Target, an OsmC family protein from Bacteroidota: MRVITNMLAPKEYESKNEYGNILNIDMYDTKDKDYFSPMETLLASLASCACVDLVEMIKKRRKNLFDLQVETKGKRREEHPRAYESIHMIFTATSDNLKEDEFMKLVELAAGKYCSVSGTLNVKATYEVVIKEI

Starting nanobody, numbered sequentially along its chain: QVQLQESGGGLVQAGDSLRLSCTTSGSGFRRYVFGWFRQAPGEEREFGASINALGGIRYADSVKGRFTISRDNAKNTVYLQMNSLKAEDTAVYYCAATLRRIALTEEDYDYWGQGTQVTVSS

Structure prediction before any mutation:
């Protein structure tokens, strides 16, 4: 697996995978932001990686999943390098037959055990689950 | 843009089974919510069944237990298996699609097929 990252401007980058897919990154201040920052891409990667196994586990249990949203919140330490000192993930599923305690157990497995992004990071995320009815 | 084409309609006897297919052209099949709707003569179009990208399935009470919706992402096809057909099931059946995460009513669907006639004789 290989990604090539090119500088397009002093605070702006373009990453390409082996298939030519593009991820745009910038480090501009909020008023000038067009793309994700590097630290935001870590949160997005953590959330999407956790959901791959999570969705398959829910499907195998024959549960209806009408929607899935993940809010991932990171707190950065004050000292350089300003790494995440904590990450909290809130998984919200819309379902008519998935129960909250069951959903929490699946999130802990998918996000905590099987997520390769989580396994690569030094910080362990905490999890919260919400069930919404359709 | 996605284009939808229904097939598999026809004339059958009450009690028979029939399988409708909805094929798509264009990209992004995996991300769509699909619905089957039907319209009997002189009636408003009504919801029958839906299946979303995550495997969530809904049925109208009138067809629950008799109809089964499914999707095959490899074939870009949605199916409606209709069992124990009744004269009341006679209608034009429409396939519909949307990128909305939750689609509950006809107004939530953006793309529609031309429809296929199902006629159930007693």
């Amino acid at each position: 697996m290989r990604v090539i990252t090119n500088m397009l401007a002093p605070k702006e980058y373009e990453s390409k995978n082996e298939y030519g897919n593009i991820l745009n990154i910038d480090m501009y201040d909020t008023k000038d932001k067009d793309y994700f920052s590097p630290m935001e891409t870590l949160l997005a990667s953590l959330a999407s990686c956790a959901c791959v196994d999570l969705v398959e586990m829910i499907k195998k249990r024959r549960k209806n999943l009408f929607d899935l949203q993940v809010e991932t919140k990171g707190k950065r330490r004050e000292e350089h390098p300003r790494a995440y000192e904590s990450i909290h993930m809130i998984f919200t599923a819309t379902s008519d037959n998935l129960k909250e305690d069951e959903f929490m157990k699946l999130v802990e497995l998918a996000a905590g055990k099987y997520c390769s992004v989580s396994g690569t990071l030094n910080v362990k995320a905490t999890y919260e689950v919400v069930i919404k009815e359709i | 843009q996605v284009q939808l084409q229904e097939s598999g309609g026809g004339l059958v006897q009450a009690g028979d089974s029939l399988r409708l297919s909805c094929t798509t052209s264009g990209s992004g099949f995996r991300r769509y919510v699909f619905g089957w709707f039907r319209q009997a003569p002189g009636e408003e179009r009504e919801f029958g069944a839906s299946i979303n990208a995550l495997g969530g399935i809904r049925y109208a009470d009138s067809v629950k237990g008799r109809f089964t919706i499914s999707r095959d992402n490899a074939k870009n096809t949605v199916y409606l298996q209709m069992n124990s057909l009744k004269a009341e099931d006679t209608a034009v059946y429409y396939c519909a699609a949307t990128l909305r995460r939750i689609a509950l009513t006809e107004e939530d669907y953006d793309y529609w097929g031309q429809g296929t006639q199902v006629t159930v004789s007693s």

All structures and binding effects here are model predictions, so experiments might show something different.

## G56Y+I57H

Problem: If we make G56Y+I57H, do we lose predicted affinity?

Solution: Yes, it falls sharply. In the binder's CDR2, Gly56 hydrogen-bonds backbone to backbone with target Leu65, and the Ile57 backbone bonds to target Asn64. The variant has no reliable pose, perhaps because tyrosine crowds this close approach. The starting design remains the parent, the best so far.

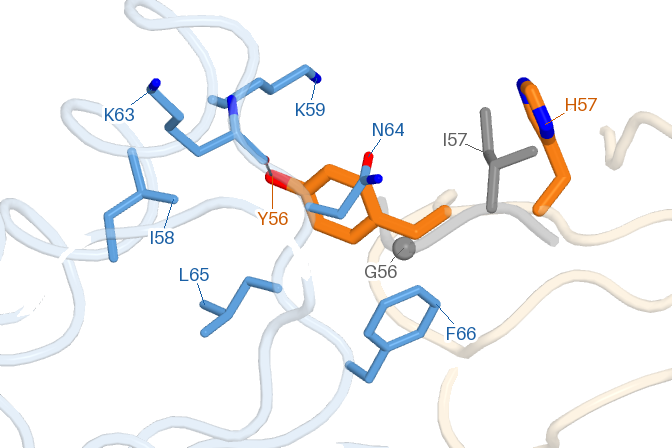
G56Y+I57H near target Asn64, Leu65 and Phe66, with old side chains gray, new ones orange and target residues blue. In every panel, a dashed line is a polar contact in that particular model; the text counts only contacts that most of the models share.

## G56D+L104I

Problem: Does G56D+L104I improve predicted binding?

Solution: No, it is much worse, and the parent stays. Aspartate adds charge where the binder meets the backbone of target Leu65, while isoleucine reshapes a CDR3 contact with target Ile134. Without a dependable pose, the cause is unclear.

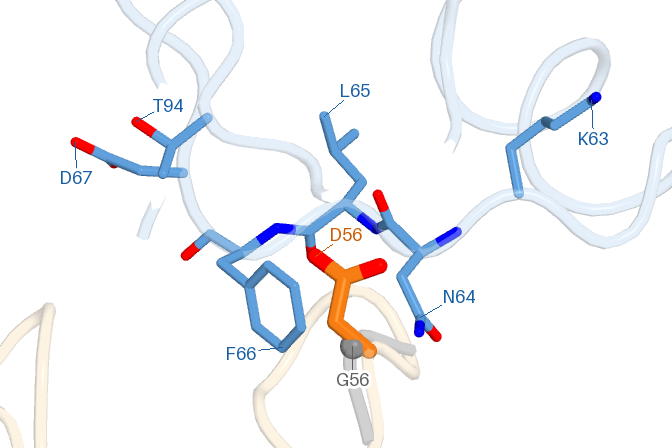
G56D laid onto the parent's pose, near target Asn64, Leu65 and Asp67.

## L54H+R101V

Problem: Would you expect L54H+R101V to loosen the binder's hold?

Solution: Yes, the modelled hold loosens greatly, so both edits are dropped. The parent's Leu54 rests against target Leu65 and Asp67, and its Arg101 forms a salt bridge with that aspartate. Valine cannot pair with the charge, which may contribute, though the variant cannot be placed confidently.

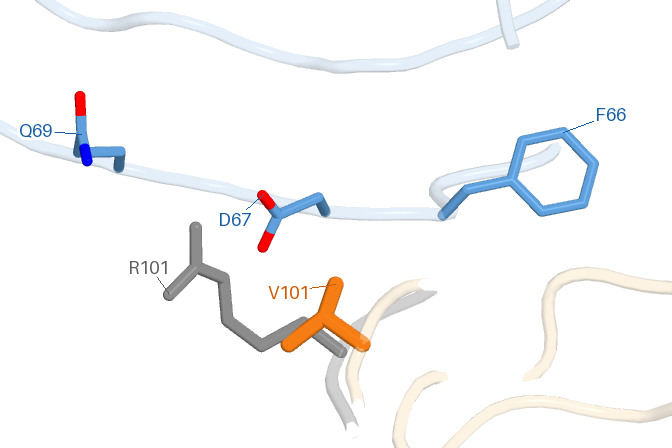
R101V laid onto the parent's pose, near target Phe66, Asp67 and Gln69.

## N52Y+I102Y

Problem: If we make N52Y+I102Y, does predicted affinity fall?

Solution: No, it rises greatly, and this variant becomes the parent. Binder Asn52 touches target Phe66 and hydrogen-bonds to the Leu65 and Phe66 backbone. Tyr52 gives up those bonds but lies against both Phe66 and Ile134. Binder Ile102 touches only target Asp67, whereas Tyr102 hydrogen-bonds to Asp67 and Thr94 and packs against both, plus Ile134. Broader coverage may explain the gain, but neither edit is isolated.

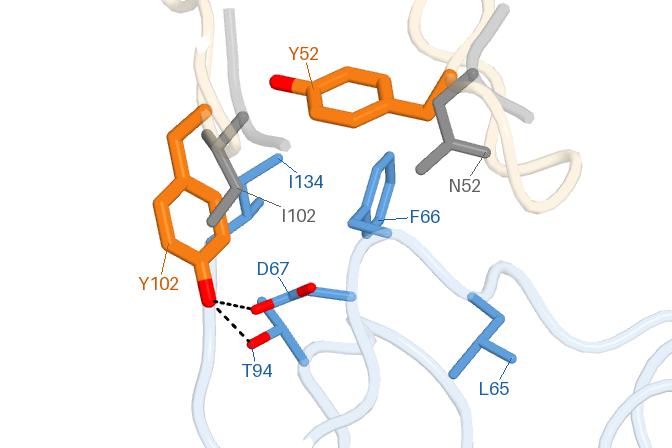
N52Y+I102Y with target Leu65, Phe66, Asp67, Thr94 and Ile134.

## Y52L+I57Y

Problem: Is Y52L+I57Y predicted to bind better?

Solution: No, it is predicted to bind far worse, and the parent stands. Binder Leu52 keeps target Phe66 but loses Ile134. Binder Tyr57 retains the backbone bond to target Asn64 and adds packing there. Leucine's shorter reach is a plausible cost.

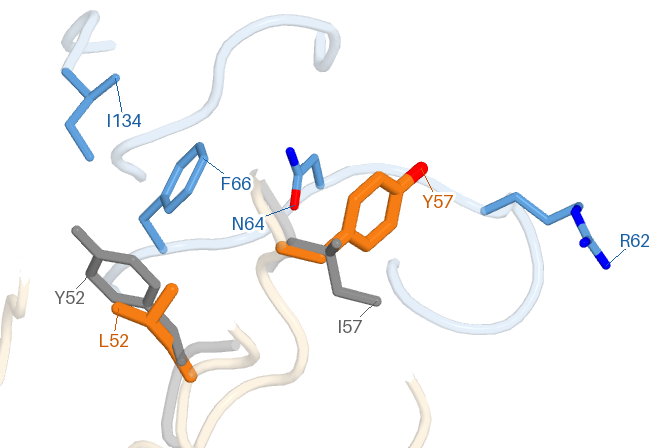
Y52L+I57Y with target Asn64, Phe66 and Ile134.

## G56K+I57L

Problem: Would you expect G56K+I57L to weaken the hold?

Solution: Yes, the computed hold weakens greatly, and the variant is discarded. Both positions bond through their backbones to the target's Asn64–Leu65 loop. A long lysine may not fit where glycine sits, although no trustworthy pose confirms this.

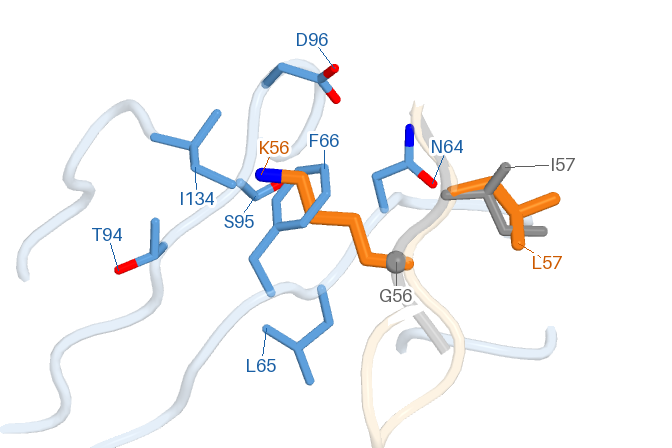
G56K+I57L laid onto the parent's pose, near target Asn64, Leu65 and Phe66.

## Y52H+I57T

Problem: If we make Y52H+I57T, do we lose predicted affinity?

Solution: Yes, it falls, so the parent is kept. Binder Thr57 preserves the backbone bond to target Asn64. Binder His52 still meets target Phe66 but no longer Ile134, suggesting that the smaller, more polar ring covers this hydrophobic pair less well.

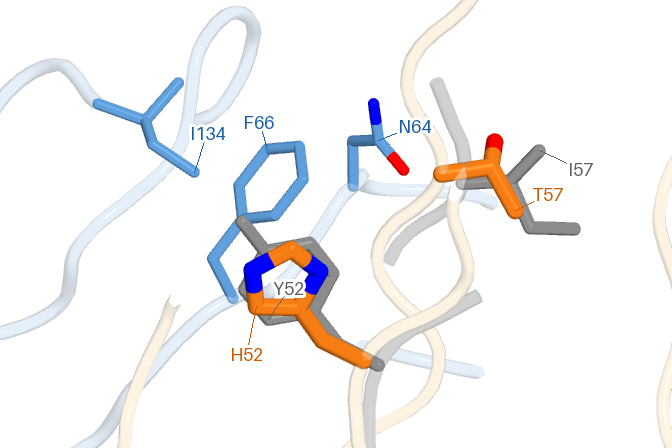
Y52H+I57T with target Asn64, Phe66 and Ile134.

## G56P+Y102L

Problem: Does G56P+Y102L strengthen modelled binding?

Solution: No, it weakens, and neither edit is kept. Binder Pro56 touches target Asn64, Leu65 and Phe66, but the backbone bonds from binder positions 56 and 57 disappear, plausibly because proline lacks an amide hydrogen and constrains the loop. Binder Leu102 contacts target Phe66, Asp67 and Thr94, losing tyrosine's hydrogen bonds and its Ile134 contact.

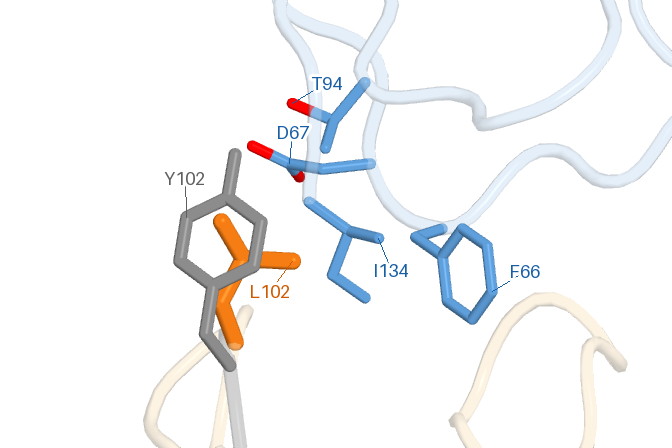
Y102L with target Phe66, Asp67, Thr94 and Ile134.

## Y52D+G55D

Problem: Would you expect Y52D+G55D to loosen the binder's grip?

Solution: Yes, the predicted grip is far looser, and the parent remains. One aspartate replaces the ring covering target Phe66 and Ile134, and the other replaces a glycine that only grazes target Asn64 and Leu65. Charge probably suits this largely nonpolar patch poorly, but the variant's placement is uncertain.

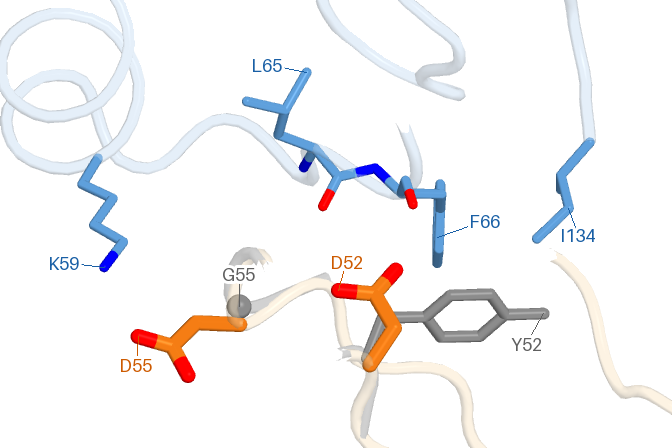
Y52D+G55D laid onto the parent's pose, near target Leu65, Phe66 and Ile134.

## Y52A+G56F

Problem: If we make Y52A+G56F, does computed affinity drop?

Solution: Yes, steeply, so the edits are set aside. Alanine is probably too short to span target Phe66 and Ile134, while phenylalanine adds bulk at the backbone contact with target Leu65. No reliable pose emerges to test either explanation.

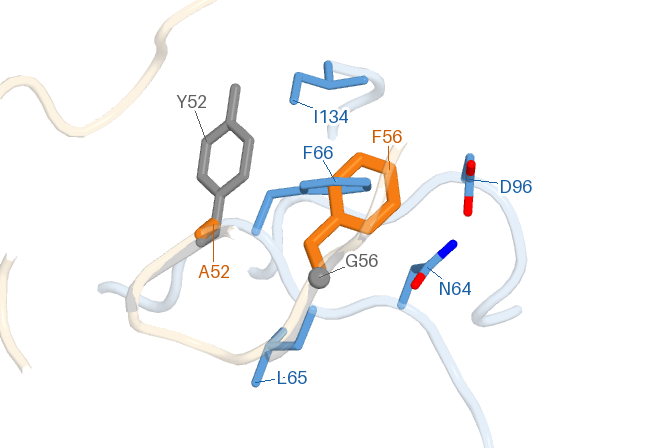
Y52A+G56F laid onto the parent's pose, near target Leu65, Phe66 and Ile134.

## V33I+Y102I

Problem: Does V33I+Y102I improve predicted binding?

Solution: Yes, it goes up, and this variant becomes the parent. The binder's restored Ile102 packs against target Thr94 and Ile134, giving up tyrosine's hydrogen bonds and its Asp67 contact. Binder position 33, in CDR1, makes no lasting target contact before or after. The contacts do not explain the gain, but those hydrogen bonds appear dispensable.

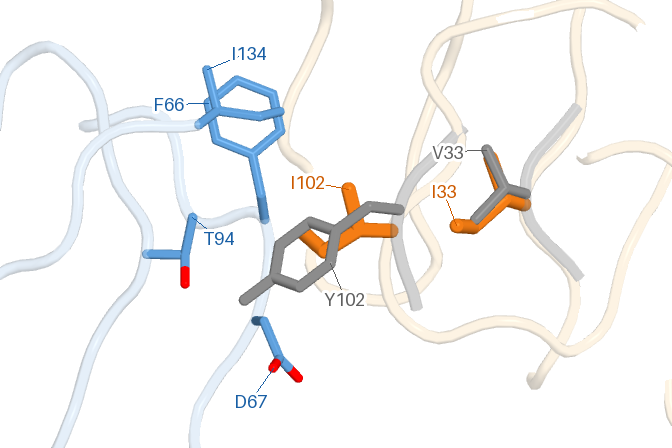
V33I+Y102I with target Phe66, Asp67, Thr94 and Ile134.

## Y52L+G55S

Problem: Would you expect Y52L+G55S to loosen the hold?

Solution: Yes, the modelled hold loosens greatly, leaving the parent unchanged. Leucine removes the ring against target Phe66 and Ile134, and serine may restrict the binder's loop beside target Asn64 and Leu65. With the pose unresolved, either could be responsible.

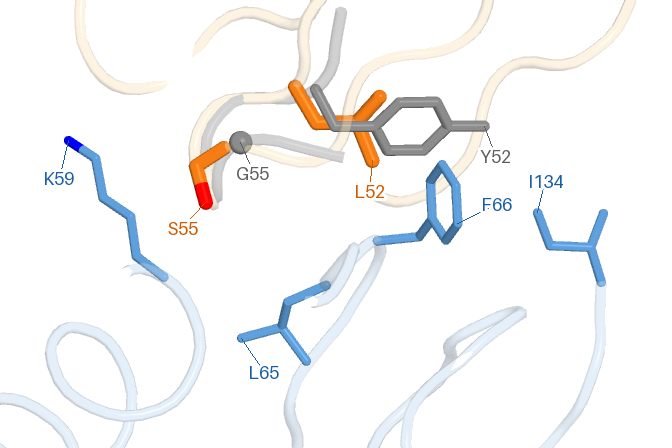
Y52L+G55S with target Lys59, Leu65, Phe66 and Ile134.

## Y52M+L104Y

Problem: If we make Y52M+L104Y, do we lose predicted affinity?

Solution: Yes, it declines, and the parent stays. Binder Met52 keeps target Phe66 but loses Ile134. Binder Tyr104 touches Ile134 just as leucine does, and binder Ile102 gains contact with target Asp67. Flexible methionine seems an incomplete substitute for tyrosine's broad ring, though L104Y may also matter.

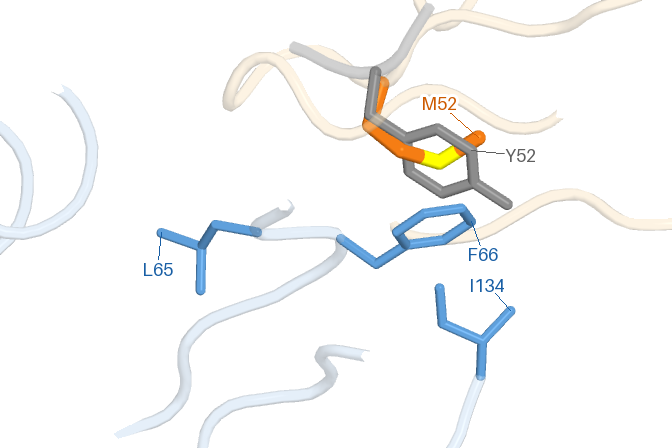
Y52M with target Leu65, Phe66 and Ile134.

## Y52D+L54S

Problem: Is Y52D+L54S predicted to bind better?

Solution: No, predicted binding is much worse, and both edits are dropped. The parent's Tyr52 covers target Phe66 and Ile134, and its Leu54 meets target Leu65, Asp67 and Leu68. Small polar replacements probably sacrifice this packing, though the variant has no dependable pose.

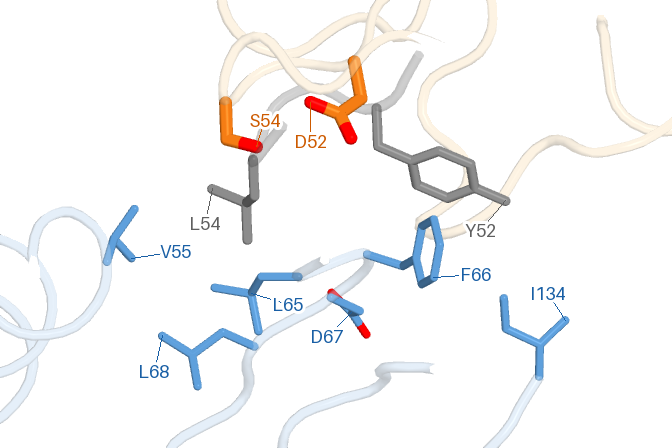
Y52D+L54S with target Leu65, Phe66, Asp67, Leu68 and Ile134.

## Y52R+G56A

Problem: Would you expect Y52R+G56A to weaken the grip?

Solution: Yes, the computed grip weakens sharply, so the parent stands. Arginine brings charge to the position facing target Phe66 and Ile134, and even alanine's methyl may disturb the backbone pairing with target Leu65. Both ideas are tentative, as the variant cannot be placed reliably.

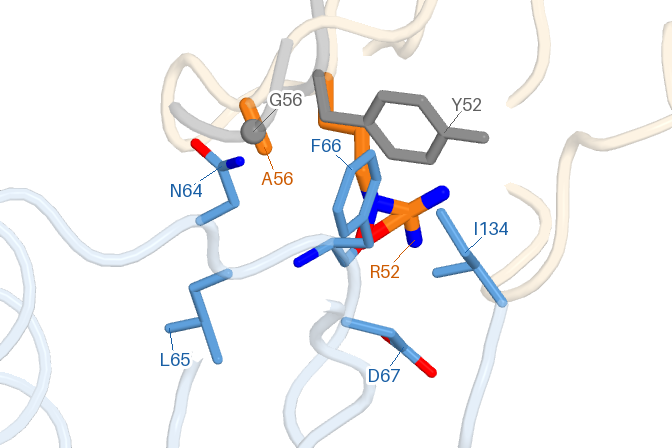
Y52R+G56A with target Asn64, Leu65, Phe66 and Ile134.

## G56L+R58M

Problem: If we make G56L+R58M, does predicted affinity fall?

Solution: Yes, by a large margin, and the parent is kept. Binder Leu56 packs against target Asn64, Leu65 and Phe66, but binder positions 56 and 57 lose their backbone bonds. Binder Met58 retains arginine's contact with Phe66. Added packing, from binder Ile102 to target Asp67 and binder Leu104 to target Phe66, apparently cannot compensate.

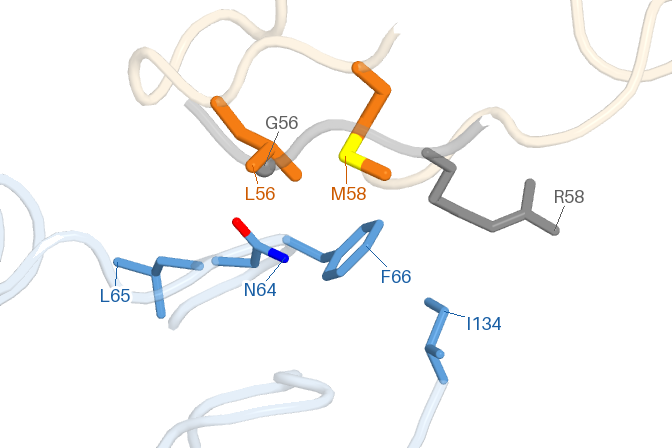
G56L+R58M with target Asn64, Leu65, Phe66 and Ile134.

## What this target wants

The best design carries V33I+N52Y and is predicted to bind far better than the start, with a confidently modelled interface.

Final sequence: QVQLQESGGGLVQAGDSLRLSCTTSGSGFRRYIFGWFRQAPGEEREFGASIYALGGIRYADSVKGRFTISRDNAKNTVYLQMNSLKAEDTAVYYCAATLRRIALTEEDYDYWGQGTQVTVSS

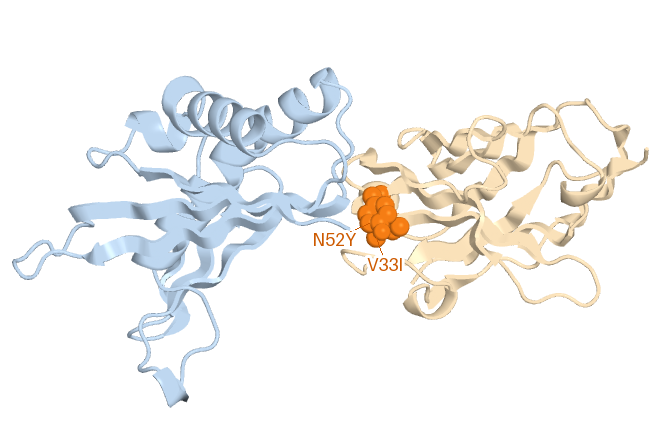
The final complex, with the target pale blue, the binder pale orange and the V33I+N52Y side chains as orange spheres.

The predictions favor tyrosine at binder position 52, spanning target Phe66 and Ile134, and glycine at binder position 56, where it and Ile57 bond through their backbones to target Leu65 and Asn64. Every variant replacing Tyr52 or Gly56 fares worse, although each also carries a second edit.

Around this core, the favored binder keeps hydrophobic Leu54 against target Leu65, Asp67 and Leu68, Arg58 against target Phe66, and positive Arg101 paired with target Asp67. Its aliphatic Ile102 and Leu104 both meet target Ile134. Binder Ile33 is retained without a clear role.

The predictions argue against smaller or charged residues at binder position 52, side chains at 56 and, less certainly, at 55, and trading the backbone hydrogen bonds to the target's Asn64–Leu65 loop at positions 56 and 57 for extra packing.